The target is 4-diphosphocytidyl-2-C-methyl-D-erythritol kinase from Porphyromonas.

Target sequence: MILHPHAKINLGLRILRRRPDGYHDIESCMLPIGWADQLTVEIAAEATKESYDSYEIAGLAGELPIERNLIYKAVQLLRAQHPEIPPLQLKLEKQIPTEAGLGGGSADAAYTLLAINDLCRLGLSTAELETLAGELGSDCPFFIQSRSVLVTGRGEVLTPLTMPSALLGKWLLVVKPSIGMSTAEAYRQVTRHPEAEGKLAALLEQPIAQWRELIINDFESVVFAHYPELAALRDTLYHHGALYAAMSGSGTALYGIFADNPLSSVSSSPLATHLADLPVWLERLS

Starting minibinder sequence: MTEEEQAQQAHLKLLKKFAGQSPGMPPEVKQLGKESIEYIEKNNPPAEEVAKLLHLYWEKPNQ

Structure prediction before any mutation:
Amino acid sequence: MILHPHAKINLGLRILRRRPDGYHDIESCMLPIGWADQLTVEIAAEATKESYDSYEIAGLAGELPIERNLIYKAVQLLRAQHPEIPPLQLKLEKQIPTEAGLGGGSADAAYTLLAINDLCRLGLSTAELETLAGELGSDCPFFIQSRSVLVTGRGEVLTPLTMPSALLGKWLLVVKPSIGMSTAEAYRQVTRHPEAEGKLAALLEQPIAQWRELIINDFESVVFAHYPELAALRDTLYHHGALYAAMSGSGTALYGIFADNPLSSVSSSPLATHLADLPVWLERLS
Amino acid sequence: MTEEEQAQQAHLKLLKKFAGQSPGMPPEVKQLGKESIEYIEKNNPPAEEVAKLLHLYWEKPNQ
Repeated sequence: MILHPHAKINLGLRILRRRPDGYHDIESCMLPIGWADQLTVEIAAEATKESYDSYEIAGLAGELPIERNLIYKAVQLLRAQHPEIPPLQLKLEKQIPTEAGLGGGSADAAYTLLAINDLCRLGLSTAELETLAGELGSDCPFFIQSRSVLVTGRGEVLTPLTMPSALLGKWLLVVKPSIGMSTAEAYRQVTRHPEAEGKLAALLEQPIAQWRELIINDFESVVFAHYPELAALRDTLYHHGALYAAMSGSGTALYGIFADNPLSSVSSSPLATHLADLPVWLERLS
Repeated sequence: MTEEEQAQQAHLKLLKKFAGQSPGMPPEVKQLGKESIEYIEKNNPPAEEVAKLLHLYWEKPNQ
């Protein structure tokens, strides 16, 4: 079975309050995008393997032990509830930049749940899969259905939201800068805006020309204070004709939304030069 | 390197990057990317033509 775990971006991200459990209540619009990994899951022929499951990770090959990969945790979570799962062989080809605010690892985990549910005929519902995904990470439930949603709670409460009509036919450019910042560091410094609660969906209905002042990612102020070159990169996207540009999640990936393909002519050569040595994704939104 | 050569190389690098990021792309898009890179490397066209090939690469499929 072959699946394509795809990334997301955040259209706005408001940090509303710190919860008693140490997590934060958020409000964000998550939009699925075409940047994807490749996940292959098969039933292994060998019943006598000591580790039960085999893992092959390629692409953005890290030095991290497989036990830190959320796909490993996804398999162990299902085995704890479904001991009838046979030995599995998993292959993951990483293309989505890691620790970029694009959700690649969460997508891989959710797609592992989906693959095993289908392959092993576990009969889990969408709601049951979203609950299991929530145990792996607050962003993981989104990737069970991978539809445009308003996200609330810690990231696990998903309300269907039609993709803003202003985005139809527009071009999305995503760039991962070479620097990174930990999500935990970003959360320690972020300012809370409880007054923002309940407003994001209506703000996304406004003309895209107003989004620069209305559609806010609360992590930007923290991350850009530490790394002014990220603010300069966002300003570069605007300079080259972005209608809206922002950081995705806690960063450090940035995206720009353009009326036309921002890389389609020689006049884009300064932008092309900035991006040539960075991870970059381009798609037309439909 | 001239400004023309720099522009051409920047767009070629981007095309190579997008072609390499295609595990979920349709086979015809992968083939178009491969053929475009081969054409550019063989013929060394102007930067404007390389930029247009990059646009065509992304326009053909929206799946």

All structures here are computer models, and every effect on binding is predicted from them rather than measured.

## Design 1: W58L

Q: W58, in helix 3 of the binder, rests against target W171, W281 and L282. What happens when it shrinks to leucine?

A: W58L is predicted to improve binding and becomes the baseline. Leucine still reaches target W171 and L282, though not W281. Elsewhere, binder H11 moves its hydrogen bond from target S269 to S268. A smaller side chain may let the helices settle more comfortably, but the contacts alone do not explain the gain.

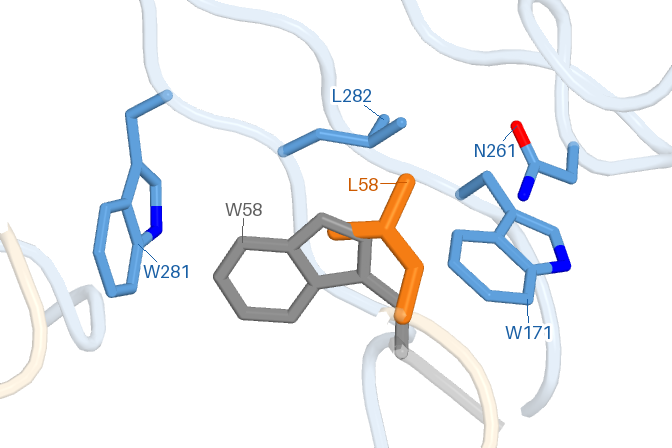
W58L, with the old side chain in gray, the new one in orange, and target W171, N261, W281 and L282 in blue. In every panel, a dashed line is a polar contact in that particular model; only those that persist from model to model count as bonds in the text.

## Design 2: A10I

Q: Binder A10, in helix 1, lies against target A272 and T273. How does the bulkier isoleucine fare there?

A: A10I ranks about the same, so the baseline stays. Isoleucine meets the same target residues. Binder E48 gains contact with target V266, while binder H11 and L14 lose some packing against the target helix. The extra bulk seems to redistribute contact without a net benefit.

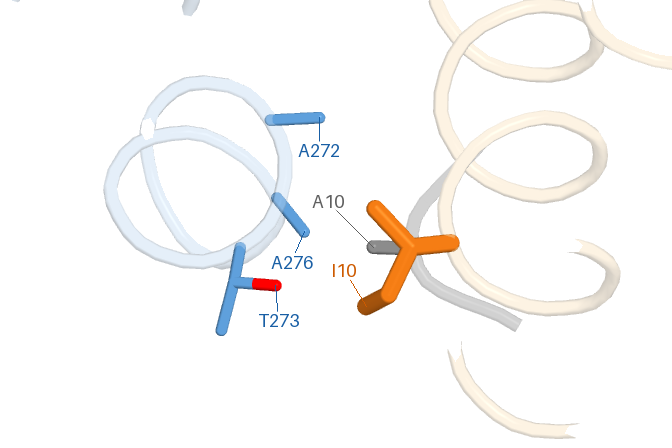
A10I beside target A272, T273 and A276.

## Design 3: K17G and L58A

Q: Binder K17, in helix 1, hydrogen-bonds to the backbone of target A276 and L278 and touches V280. Binder L58 contacts target W171 and L282. What if they are cut back to glycine and alanine, respectively?

A: Predicted affinity is about unchanged, and neither mutation is kept. G17 has no steady target contact, and A58 retains only L282. Meanwhile, binder L14 reaches target V280 and binder Q21 hydrogen-bonds to target W35. These gains may offset the losses, or the lost contacts may be worth little. The paired change cannot separate the effects.

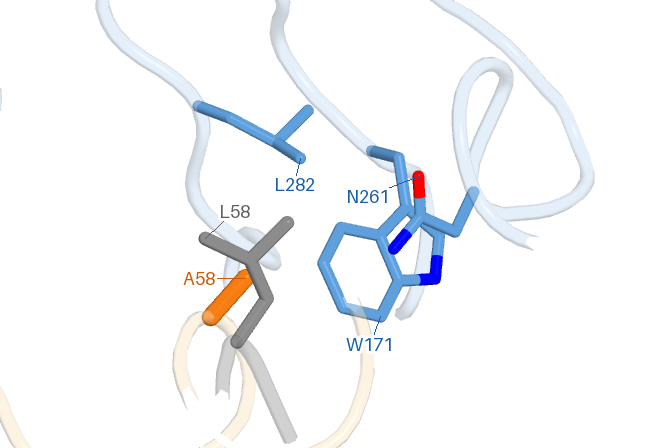
L58A with target W171, N261 and L282.

## Design 4: H11W

Q: In helix 1, binder H11 hydrogen-bonds to target S268 and sits against S269 and A272. What does tryptophan do in its place?

A: H11W is computed to be favorable and joins W58L in the baseline. The tryptophan spreads across target L263, S265, V266, S268, S269 and A272, with a hydrogen bond to S269. Its broad ring probably helps by covering the region where a target loop runs into a helix.

The binder's helix 3 also adjusts. E48 and A51 meet target V266, while A51 leaves target S265, H55 loses its hydrogen bond to target N261, and L58 parts from target W171.

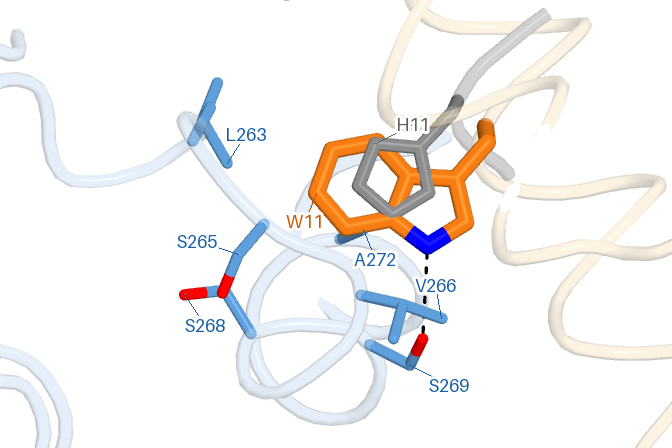
H11W among target L263, S265, V266, S268, S269 and A272.

## Design 5: W11M

Q: Binder W11 now spans a target patch running from L263 to A272. How does methionine, also hydrophobic but slimmer and more flexible, compare?

A: W11M ranks worse, and tryptophan stays. Methionine touches only target V266 and S269 and lacks the hydrogen bond. Binder E48 loses target V266, although binder A51 and N62 pick up target S265 and W281, respectively. Since both histidine and methionine trail tryptophan, the site likely rewards a large, flat surface more than hydrophobicity alone.

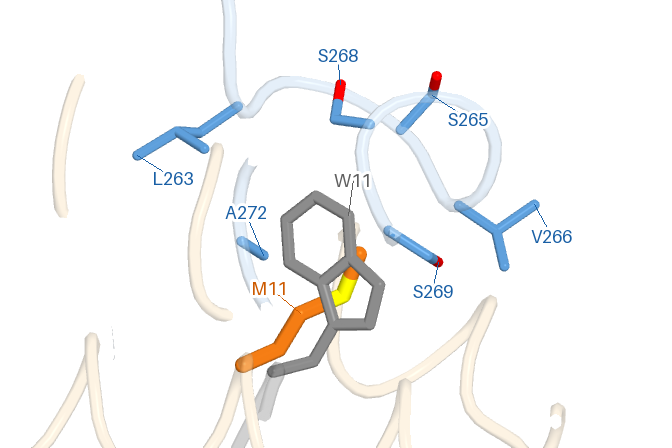
W11M with target L263, S265, V266, S268, S269 and A272.

## Design 6: K13H

Q: Binder K13, in helix 1, leans on target A276 and forms a salt bridge with D277. What is the effect of histidine here?

A: K13H is predicted to impair binding and is dropped. Histidine only grazes target A276 and D277, and the salt bridge is gone. Being shorter and mostly uncharged at neutral pH, it is probably a poor substitute for lysine opposite an aspartate.

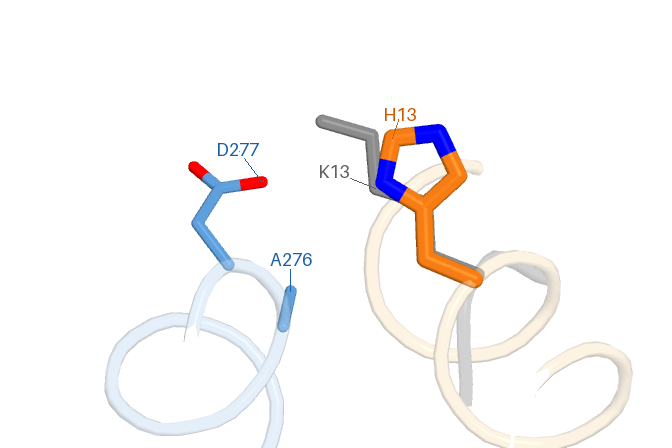
K13H near target A276 and D277.

## Design 7: G20Q

Q: Binder G20, in helix 1, makes only glancing contact with target Q95. What follows from giving it a glutamine side chain?

A: G20Q is level with the baseline by the score, so glycine remains. The glutamine likewise just brushes target Q95. This position seems too peripheral for the added polar group to find a partner.

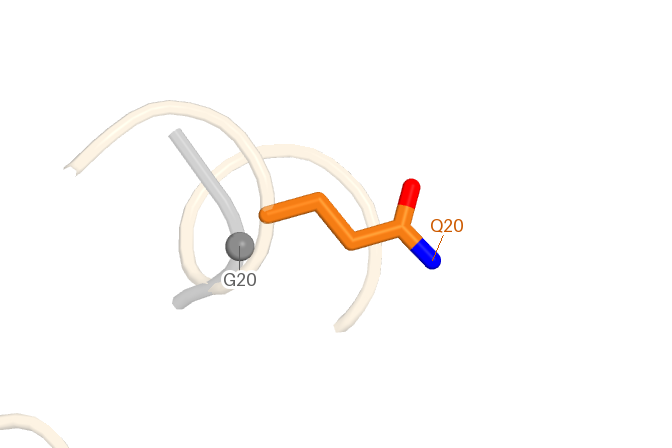
G20Q, with no target residue near enough to be drawn.

## Design 8: Q21R

Q: Binder Q21, in helix 1, hydrogen-bonds to the backbone of target V280 and rests on W281. How does the longer, positively charged arginine do?

A: Predicted affinity is lower with Q21R, and the baseline keeps glutamine. Arginine gives up those contacts and bonds to the backbone of target Q95 instead, while binder K17 adds packing against target A276. Glutamine's length and amide appear better matched to the target strand, which suggests that hydrogen bonds are not interchangeable.

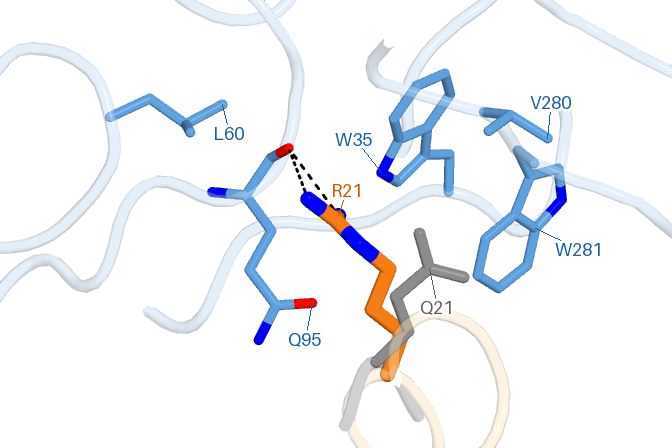
Q21R with target W35, L60, Q95, V280 and W281.

## Design 9: E48W

Q: Binder E48, in helix 3, touches the nonpolar target V266. What comes of exchanging its acidic side chain for tryptophan?

A: E48W is computed to be roughly neutral and is not carried forward. Tryptophan contacts the same valine and finds no further partner. A large ring presumably offers little where there is no more target surface within reach.

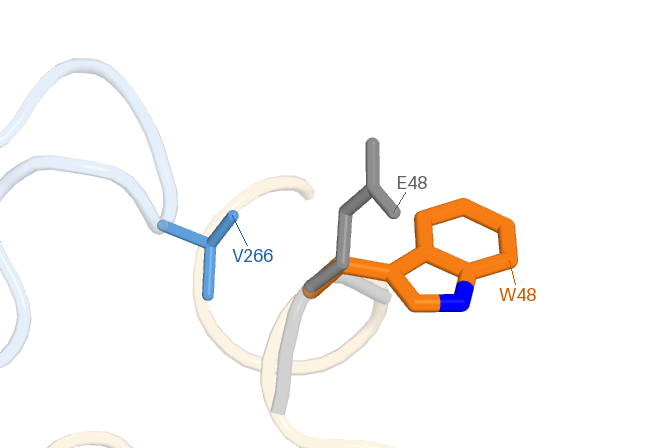
E48W next to target V266.

## Design 10: K17M

Q: Binder K17 still bonds to the backbone of target A276 and L278 and contacts V280. What if it becomes methionine, which is similar in length but uncharged?

A: The ranking hardly moves with K17M, and lysine stays. Methionine loses the hydrogen bonds but lies along target L278, P279 and V280. Nonpolar contact may compensate, though the glycine in design 3 also suggests that lysine's bonds add little overall.

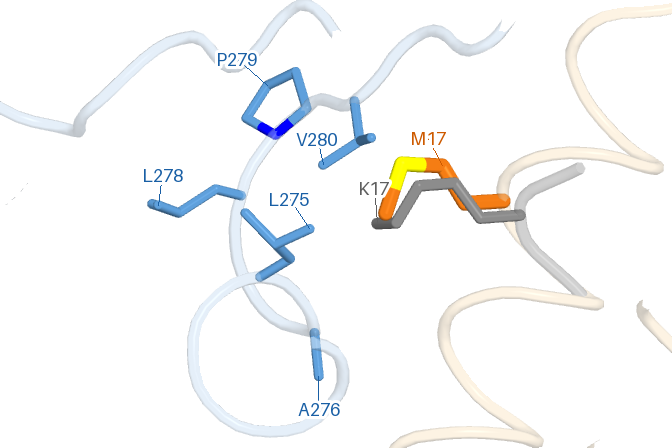
K17M alongside target L275, A276, L278, P279 and V280.

## Design 11: E59V

Q: In helix 3, binder E59 sits against target W171. How does the small, nonpolar valine fare beside that ring?

A: E59V leaves predicted binding essentially as it is, and the baseline stands. Valine keeps the contact with W171, and binder H55 regains its hydrogen bond to target N261. The result suggests that this contact does not depend on glutamate's charge.

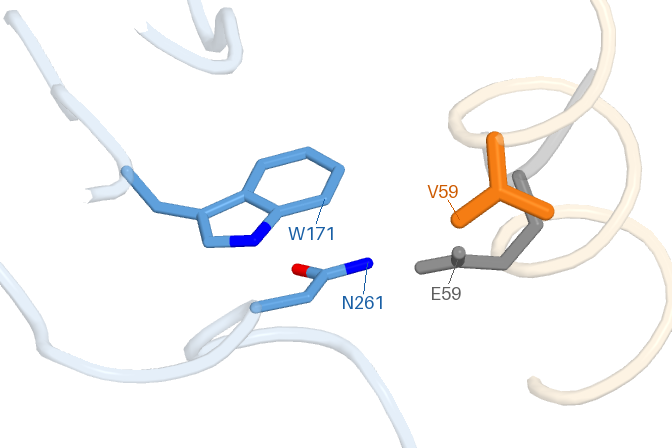
E59V with target W171 and N261.

## Design 12: K17Q and H55N

Q: Binder K17 bonds to the target backbone at A276 and L278 and touches V280, while binder H55, in helix 3, rests on target S264. What happens when both become amides, glutamine at 17 and asparagine at 55?

A: The pair is superior by the score, and both mutations enter the baseline. Q17 hydrogen-bonds to the backbone of target L278 and V280 and lies against P279 and V280. N55 stays in contact with target S264 and bonds to N261 and to the backbone of L263 and S264. Binder L58 and E59 lose touch with target L282 and W171, respectively.

Amides can both donate and accept hydrogen bonds, which probably suits these exposed stretches of backbone. Neither mutation is tested alone, so the credit belongs to the pair.

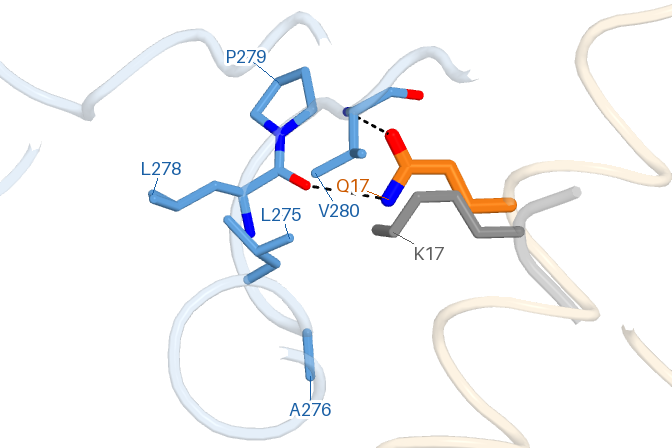
K17Q beside target L275, A276, L278, P279 and V280.

## Design 13: P23I

Q: Binder P23, in the loop after helix 1, contacts target H4 and Q38. What does replacing its rigid ring with isoleucine do?

A: P23I ranks alongside the baseline, so proline is retained. Isoleucine keeps target Q38 and trades H4 for Q95, apparently an even exchange.

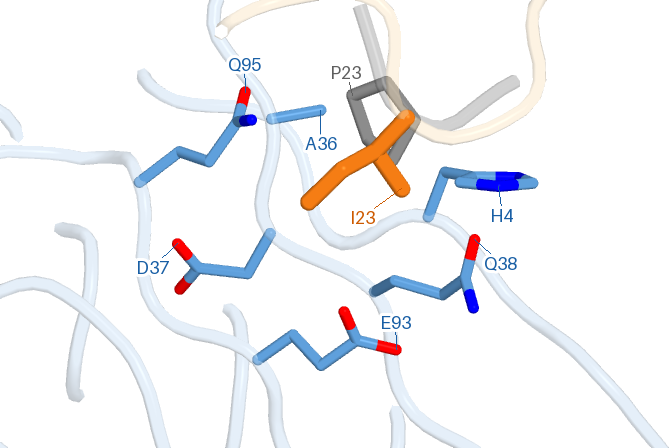
P23I near target H4, A36, D37, Q38, E93 and Q95.

## Design 14: Q17V

Q: Binder Q17 bonds to the backbone of target L278 and V280 and presses against P279 and V280. How does the short, branched valine compare?

A: Q17V is computed to be unfavorable, and glutamine stays. Valine touches only target V280, and its side chain cannot form hydrogen bonds. The loss of glutamine's reach and amide is the likely cause, and valine's low preference for helices may contribute.

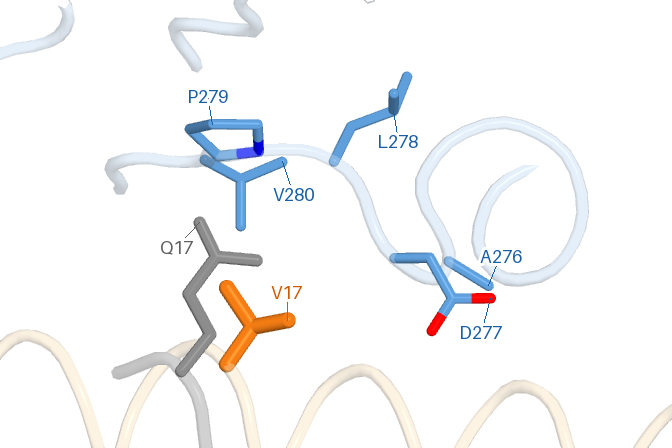
Q17V with target A276, D277, L278, P279 and V280.

## What this target wants

Design 12 is the best overall. It carries H11W, K17Q, H55N and W58L, ranks far better than the starting binder, and has a confidently predicted interface.

Final sequence: MTEEEQAQQAWLKLLKQFAGQSPGMPPEVKQLGKESIEYIEKNNPPAEEVAKLLNLYLEKPNQ

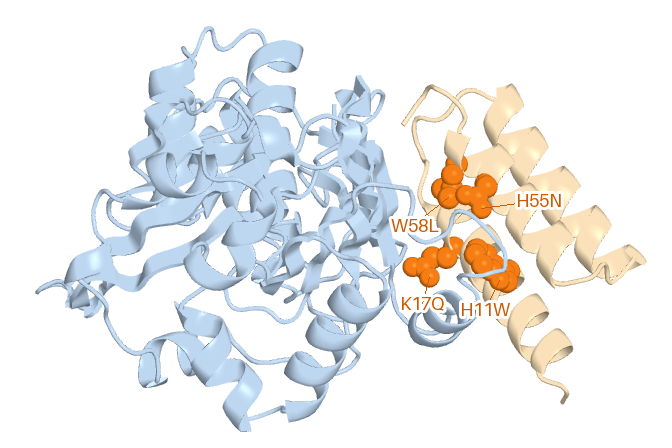
The whole final complex, with the target in pale blue, the binder in pale orange, and the side chains that differ from the start as orange spheres.

The predictions favor a binder whose helix 1 carries most of the interface. They prefer a broad aromatic ring at binder position 11, covering the target between L263 and A272, and a long, positive side chain at 13, facing target D277. They also favor amides that reach the target backbone: glutamine at 21, and glutamine at 17 together with asparagine at 55 in helix 3.

Binder L14 and F18 supply hydrophobic contact around target L263, L275 and V280 to L282, although no design tests them. Alanine suffices at binder position 10, and the substitutions tried at 20, 23, 48 and 59 make little predicted difference.

The choices the predictions disfavor in the binder are histidine or methionine at 11, histidine at 13, valine in place of glutamine at 17, arginine at 21, and the bulk of tryptophan at 58.